# A minibinder against an SMP-30/Gluconolactonase/LRE-like protein

The target is an SMP-30/Gluconolactonase/LRE-like region domain-containing protein from Alphaproteobacteria.

Target sequence: MADFKVELFLKFEAEVAESPAWHPEHQALYWIDMHKHSFNRLATGTGTNTEWKLPVMPGSFVFRENGALISCRDGIYDFDFTSERFEKRIDPPYDSSIYRFNDGKCDRQGRLWVGTQPLELSDLGTRKAALYRYDGNRIDQVMEIDMANGLAFTADGRTMYRAETARREIFVYDFDGETGTPSNARILAQWSRGTGGAPDGATVDTEGGYWVALPAGETGGAIGRFTPDGTLDIRIDVPVPGPSMVAFGGPEMSTLYITTAQFPQLAGRPGSELSGSFFKVETGFRGVPEPVFRG

Starting binder sequence: SERKKLIIEALEAALDALRELYKEFKERGASEEKLKQLQDLINRVEDIKKELESPDANEETYKKAKKIASKVAFLYIYFDAFDVKEV

Predicted structure:
């Protein structure tokens, strides 16, 4: 079996780091922290770490021209890199006392796809969440889901993935880029609780492989790679119990960055003293650049 | 009250999740110890639901109910690494 060298990249105390994304022109890793209410940048050449506070909990972000579009509990915000200001663009399509945004990505045509979950985890199973599509003019509910995780679009724009964390399911869809329409839903992979971890944040490589964080597995946290036919062909152990999401980056898009979260329920598990730190690994694969929002 | 109704619904969802976990682990051949832990947790949630449904329910009752519903939801999502006894 290949041995992967997972290295500490940033010793840090993120609470719930999510949405890591590489900005090629800035040569920087960006992320949000849900519990710190922050948008963050680490310039890898200088090591400069910048934190911007948000008015409410963020769930995800995508890049846009000279900025970011950040999906927060009470709406979607623009962030401008020049002025460094946040401004609400739209109100949320849901009751924000009950739901919040979670995972989000742009499709290859620059539409934002962002899903929700119940604000309180105890409402899972009682309150159905949704996946929304936003093109800058309208935000439409596309489907009901339990919890938004694992969203990714392949480089050719013909395939969409998402995950159901609690059900240990990865879904795959045909995707019509002209209309922004997923169809032909099917399960790419599924596994039993207690055997592989819970699928959280994900990305894709240039070969169509689906890379997903698998926190809280019985043997610890890991990253898994699923081939286009649904085979788990790579499992990389991470030295903390709660990897949250992954993104390819670096000058050649060949470094897999791994964000992690501090879950109180996992405190004291092996490696938990490093929870909230970020890791990196060279896997031999290259990532697909994240498209920018074009609405 | 609306608050009481919402917490009862959360407890019922927690019970459904726990019963699903029990069935899944039983079908996988989980140890009798693991199954007993799940059953004990189901019983504890049922007892707290009864306390909440009592006319004597107070703020401490509501807090206990909300707390256990949240812990069960986390267990349901992340059971792989979670010790049932710590709920």
């Amino acid at each position: 079996m290949a041995d992967f060298k997972v290295e500490l990249f940033l010793k840090f105390e993120a609470e719930v780091a999510e949405s890591p994304a590489w900005h090629p022109e800035h040569q920087a890793l960006y992320w949000i922290d849900m519990h710190k209410h922050s948008f963050n940048r680490l310039a890898t050449g200088t090591g400069t770490n910048t934190e911007w506070k948000l008015p409410v909990m963020p769930g995800s972000f995508v890049f846009r021209e000279n900025g970011a579009l950040i999906s927060c509990r009470d709406g979607i915000y623009d962030f401008d890199f020049t002025s460094e200001r946040f401004e609400k663009r739209i109100d949320p399509p849901y009751d924000s006392s009950i739901y919040r945004f979670n995972d989000g990505k742009c499709d290859r045509q620059g539409r934002l796809w962002v899903g929700t979950q119940p604000l309180e985890l105890s409402d899972l199973g009682t309150r159905k969440a949704a996946l929304y599509r936003y093109d800058g003019n309208r935000i439409d509910q596309v489907m009901e889901i339990d919890m938004a995780n694992g969203l990714a679009f392949t480089a050719d724009g013909r395939t969409m993935y998402r995950a159901e964390t609690a059900r240990r399911e990865i879904f795959v869809y045909d995707f019509d880029g002209e209309t922004g329409t997923p169809s032909n839903a099917r399960i790419l992979a599924q596994w039993s609780r207690g055997t592989g971890g819970a699928p959280d944040g994900a990305t894709v490589d240039t070969e169509g492989g689906y890379w997903v964080a698998l926190p809280a597995g019985e043997t610890g946290g890991a990253i898994g790679r699923f081939t286009p036919d649904g085979t788990l062909d790579i499992r990389i152990d991470v030295p903390v119990p709660g990897p949250s999401m992954v993104a390819f980056g670096g000058p050649e898009m060949s470094t897999l960055y791994i964000t992690t979260a501090q879950f109180p329920q996992l405190a004291g598990r092996p490696g938990s003293e490093l929870s909230g730190s970020f890791f990196k690994v060279e896997t031999g694969f290259r990532g697909v650049p994240e498209p920018v929002f074009r609405g | 009250s609306e608050r009481k109704k919402l917490i009862i619904e959360a407890l019922e969802a927690a019970l459904d999740a726990l019963r699903e976990l029990y069935k899944e682990f039983k079908e996988r051949g989980a140890s009798e110890e693991k199954l007993k832990q799940l059953q004990d947790l189901i019983n504890r949630v049922e007892d707290i639901k009864k306390e909440l449904e009592s006319p004597d329910a107070n703020e401490e009752t509501y807090k206990k109910a909300k707390k256990i519903a949240s812990k069960v939801a986390f267990l349901y999502i992340y059971f792989d690494a979670f010790d049932v006894k710590e709920v």

All structures and binding effects described here are computed predictions, and none comes from an experiment.

## The end of helix 3 and the adjoining loop

The first mutant changes binder Ile77 to Met and Asp80 to Tyr, and is predicted to bind worse than the starting design. Ile77, at the end of helix 3, originally rests against target Leu121 and Leu124, with its backbone hydrogen-bonded to target Arg168. In the following loop, Asp80 forms a salt bridge with that arginine and hydrogen bonds with the target backbone at Gly194, Gly196 and Gly197. Tyrosine lacks the charge and may be too bulky here, but the mutant cannot be placed reliably on the target, and neither change can be blamed alone. The starting design remains the current lead.

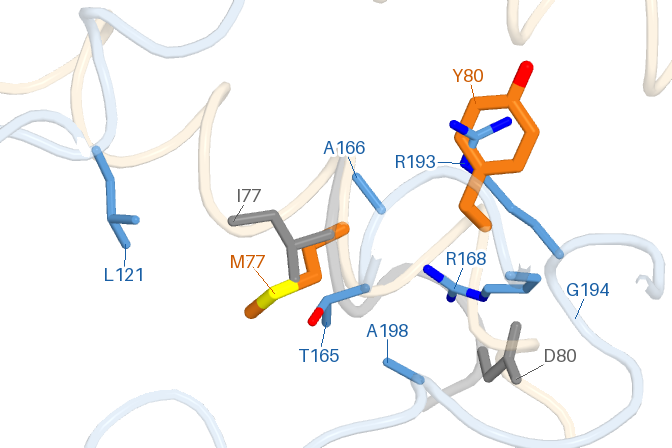
Ile77 to Met and Asp80 to Tyr are laid onto the earlier pose, with old side chains in gray, new ones in orange, and target residues including Leu121, Arg168 and Gly194 in blue. The close-ups each come from a single predicted structure, whose polar contacts are dashed; the description keeps to bonds found in a majority of the models.

With binder Tyr78 changed to Val, computed binding goes down. The loop tyrosine lies against target Ala198, Pro215 and Ala216, whereas the mutant has no dependable bound arrangement. Valine is probably too short to cover this nonpolar patch, and Tyr78 stays.

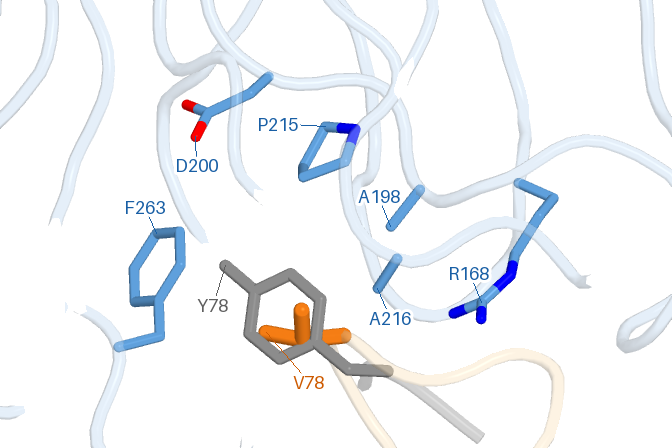
Tyr78 to Val is shown near target Ala198, Pro215 and Ala216.

## The target segment around Ser122

Changing Ala10 to Asn in binder helix 1 is predicted to improve binding. Alanine only grazes target Ser122. Asparagine settles against it and forms hydrogen bonds with its backbone and with target Asp123 and Thr126. An amide can both donate and accept hydrogen bonds, which likely suits this polar edge. Nearby, binder Ala69 meets target Ser122, and binder Phe74 replaces Ile77 against target Leu121. This mutant becomes the current lead.

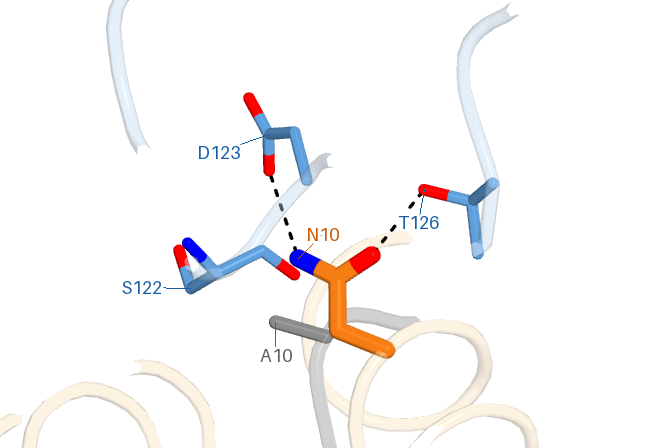
Ala10 to Asn is shown with target Ser122, Asp123 and Thr126.

Ala73 to Met, in binder helix 3, comes out ahead in the prediction. Alanine reaches only target Leu121, while methionine spans Leu121 and Leu124, suggesting that its flexible, nonpolar chain fills the space over the leucines more fully. A salt bridge also appears between binder Lys66 and target Glu120. Met73 is carried forward with Asn10.

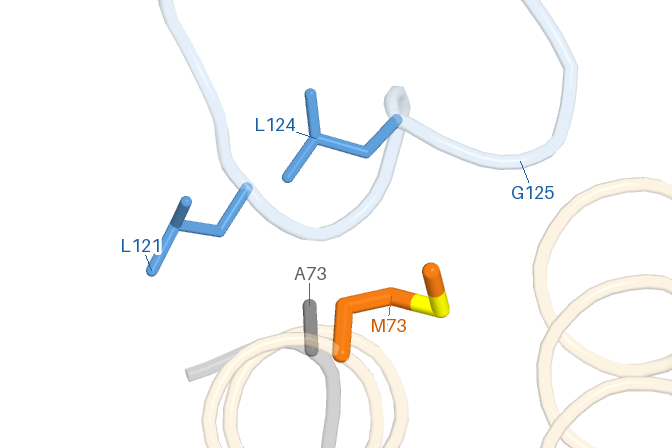
Ala73 to Met appears beside target Leu121, Leu124 and Gly125.

## The binder's C-terminal region and the target arginines

A mutant combining binder Phe74 to Leu with Asp80 to His is predicted to bind far worse. In the current lead, Phe74 on helix 3 contacts target Leu121 and Gln265, while Asp80 pairs with target Arg168 and bonds to the backbone of target Gly194 and Gly197. Losing both an aromatic surface and a negative charge could explain the drop. However, the mutant's position on the target is uncertain, and the two effects cannot be separated. Neither change is kept.

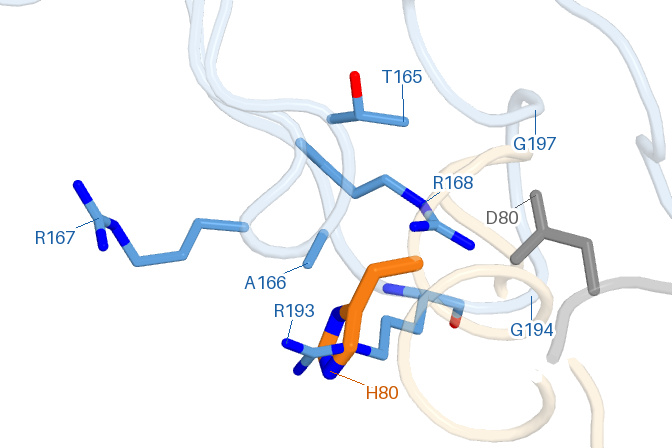
Asp80 to His is laid onto the earlier pose among target Arg168, Gly194 and Gly197.

Glu86 to Gln, in the binder's tail, leaves computed binding about the same. Neither side chain holds a lasting contact with the target, so removing the charge seems to matter little. The current lead keeps Glu86.

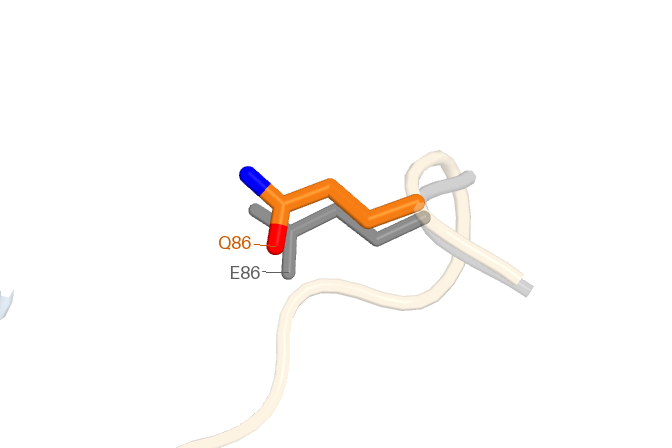
Glu86 to Gln is shown with no target residue near enough to draw.

When binder Phe79 is changed to Pro, computed binding goes up. The loop phenylalanine merely brushes target Arg168, whereas proline sits against target Arg193. Binder Ile77 gains contact with target Ala166, and binder Asp80 with target Glu218. In exchange, Asp80 loses its salt bridge to target Arg168 and its hydrogen bond to Gly197, and binder Asn10 loses its bond to the backbone of target Ser122. Proline's packing and restricted backbone may outweigh these losses. Pro79 joins the current lead.

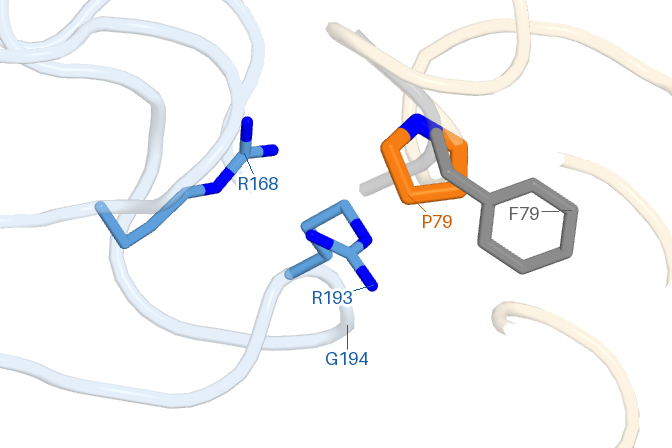
Phe79 to Pro is drawn with target Arg168, Arg193 and Gly194.

At the same position, Pro79 to Asp comes out behind in the prediction. Aspartate trades the packing against target Arg193 for a salt bridge with target Arg269. Binder Asp80 pairs with target Arg168 again, and binder Ile77 and Tyr78 reach target Thr165. The binder's helices, however, give up links to the target: Glu20 to Arg193, Ser70 to Ser122, and Met73 to Leu121. The new charge pairs apparently do not repay these losses, so Pro79 stays.

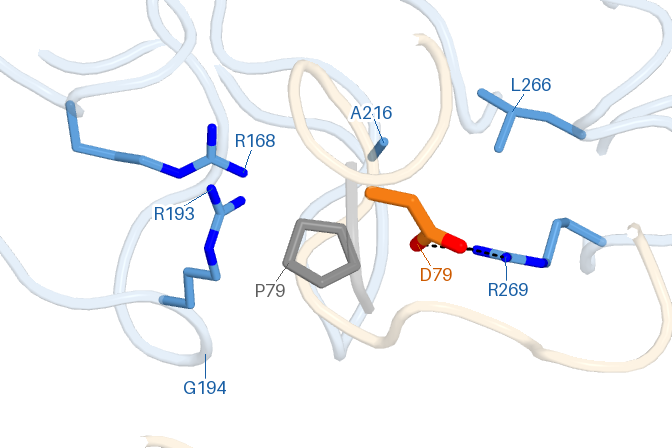
Pro79 to Asp is shown among target Arg168, Arg193 and Arg269.

Changing binder Asp80 to Leu is predicted to impair binding. Aspartate now lies against target Gly194 and Glu218, close to the latter's negative charge. Leucine removes that repulsion, keeps both contacts, and adds packing with target Gly217 and a backbone hydrogen bond to target Arg269. The contacts therefore do not explain the result, although a polar loop may simply be a poor setting for leucine. Asp80 is retained.

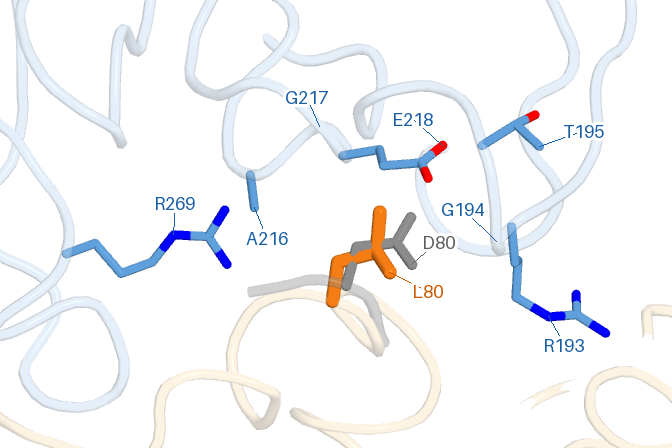
Asp80 to Leu appears with target Gly194, Gly217, Glu218 and Arg269.

## The surfaces around target Leu124 and Arg168

Ala13 to Asn, in binder helix 1, comes out about level in the prediction. Alanine touches target Gly125, while asparagine contacts target Thr126 and hydrogen-bonds to the backbone of target Leu124. The new bond may only offset the cost of stripping water from the amide. The change is not adopted.

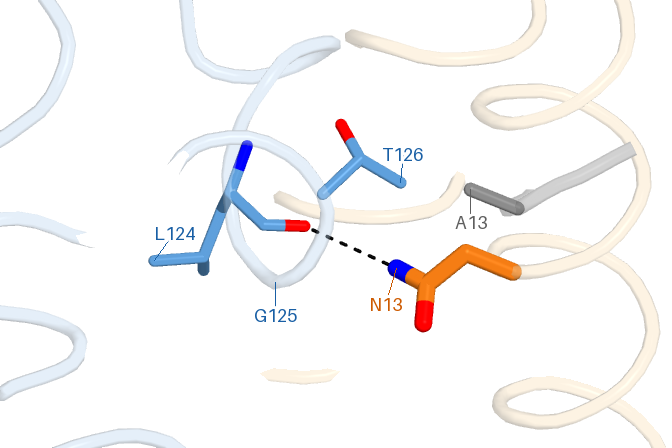
Ala13 to Asn is drawn beside target Leu124, Gly125 and Thr126.

With binder Ile77 changed to Phe, computed binding falls sharply. The ring keeps isoleucine's contacts with target Leu124 and Ala166 and also reaches target Met147 and Thr165, while the backbone hydrogen bond to target Arg168 persists. No lost contact accounts for so large a drop. One possibility is that the rigid ring crowds a site better sized for isoleucine, which remains in the current lead.

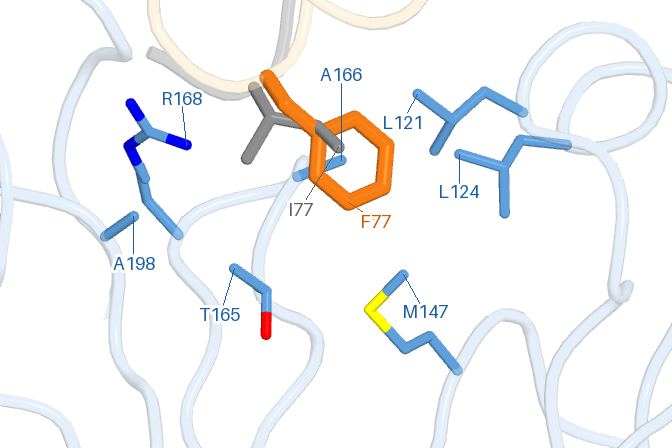
Ile77 to Phe is shown among target Leu124, Met147, Thr165, Ala166 and Arg168.

The mutant with binder Pro79 changed to Gly is predicted to bind worse. Glycine gives up the contact with target Arg193 and hardly reaches target Arg168. Binder Asp80 regains its salt bridge to Arg168 and escapes the charge of target Glu218, yet this does not compensate. Of the residues tried at position 79, only proline rests on Arg193, and it also restrains the loop most, so either feature may underlie its advantage. Pro79 is kept.

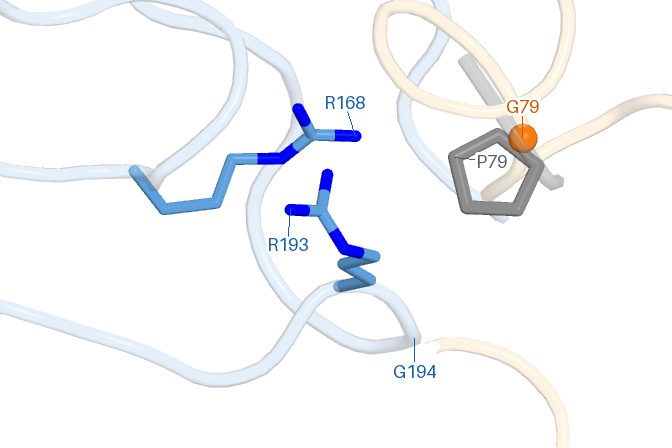
Pro79 to Gly appears near target Arg168, Arg193 and Gly194.

## The edges at target Thr126 and Arg269

Together, Glu9 to Lys and Ala13 to Val in binder helix 1 are predicted to improve binding. Lysine lies against target Thr126, which glutamate only skims, and valine keeps alanine's contact with target Gly125 using a larger nonpolar group. Binder Asn10 also recovers its hydrogen bond to the backbone of target Ser122. A closer fit along this target loop is a plausible cause, though neither change is tested alone. Both enter the current lead.

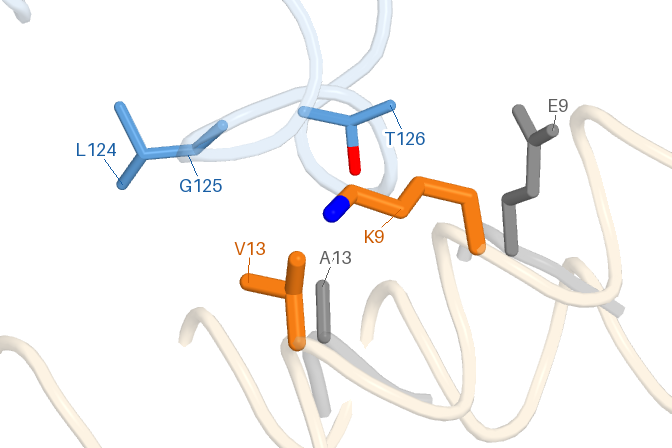
Glu9 to Lys and Ala13 to Val are shown with target Leu124, Gly125 and Thr126.

Shortening binder Glu86 to Asp makes no appreciable difference to predicted binding. In the current lead, Glu86 forms a salt bridge with target Arg269, while aspartate finds no stable partner. This suggests that the bridge from the tail contributes little. Glu86 stays.

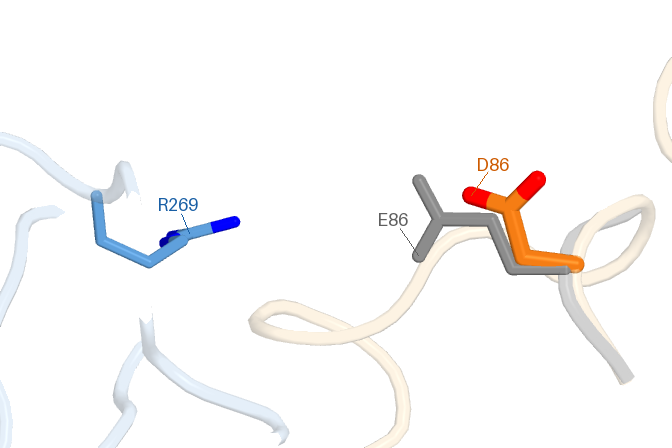
Glu86 to Asp is drawn with target Arg269.

## The interface as a whole

The best design carries Glu9 to Lys, Ala10 to Asn, Ala13 to Val, Ala73 to Met and Phe79 to Pro. It is predicted to bind far better than the starting design, and its interface is modelled with confidence.

Final binder sequence: SERKKLIIKNLEVALDALRELYKEFKERGASEEKLKQLQDLINRVEDIKKELESPDANEETYKKAKKIASKVMFLYIYPDAFDVKEV

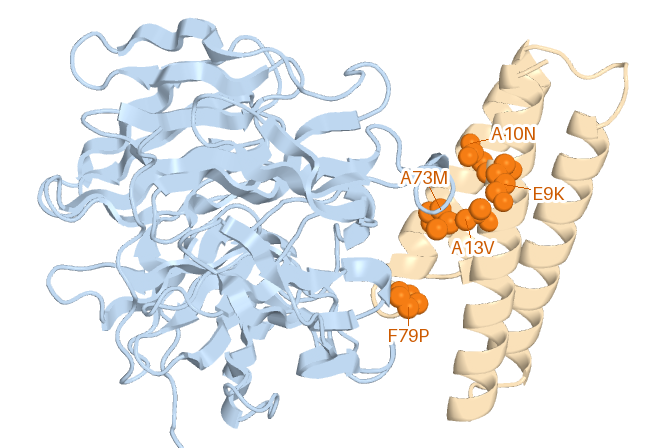
The final complex shows the target in pale blue and the binder in pale orange, with side chains that differ from the start as orange spheres.

On binder helix 1, the predictions favor an amide at position 10 that can bond to target Ser122, Asp123 and Thr126, supported by Lys9 and Val13 as a pair. Binder Glu20 and Glu24 form salt bridges with target Arg193, which binder Tyr76 also engages, although no mutant tests these positions.

On helix 3, they favor nonpolar side chains of suitable size: methionine at 73 across target Leu121 and Leu124, and isoleucine at 77 against target Leu124 and Ala166. Binder Phe74 adds an aromatic contact whose separate value is untested. The following loop does best with tyrosine at 78 over the nonpolar patch, proline at 79 against target Arg193, and aspartate at 80. Position 86 tolerates both glutamine and aspartate.

The predictions disfavor phenylalanine at 77, a short side chain such as valine at 78, the tested alternatives to proline at 79, and leucine at 80. Extra contacts and salt bridges are unreliable guides on this surface, since several mutants gain them and are still predicted to bind worse.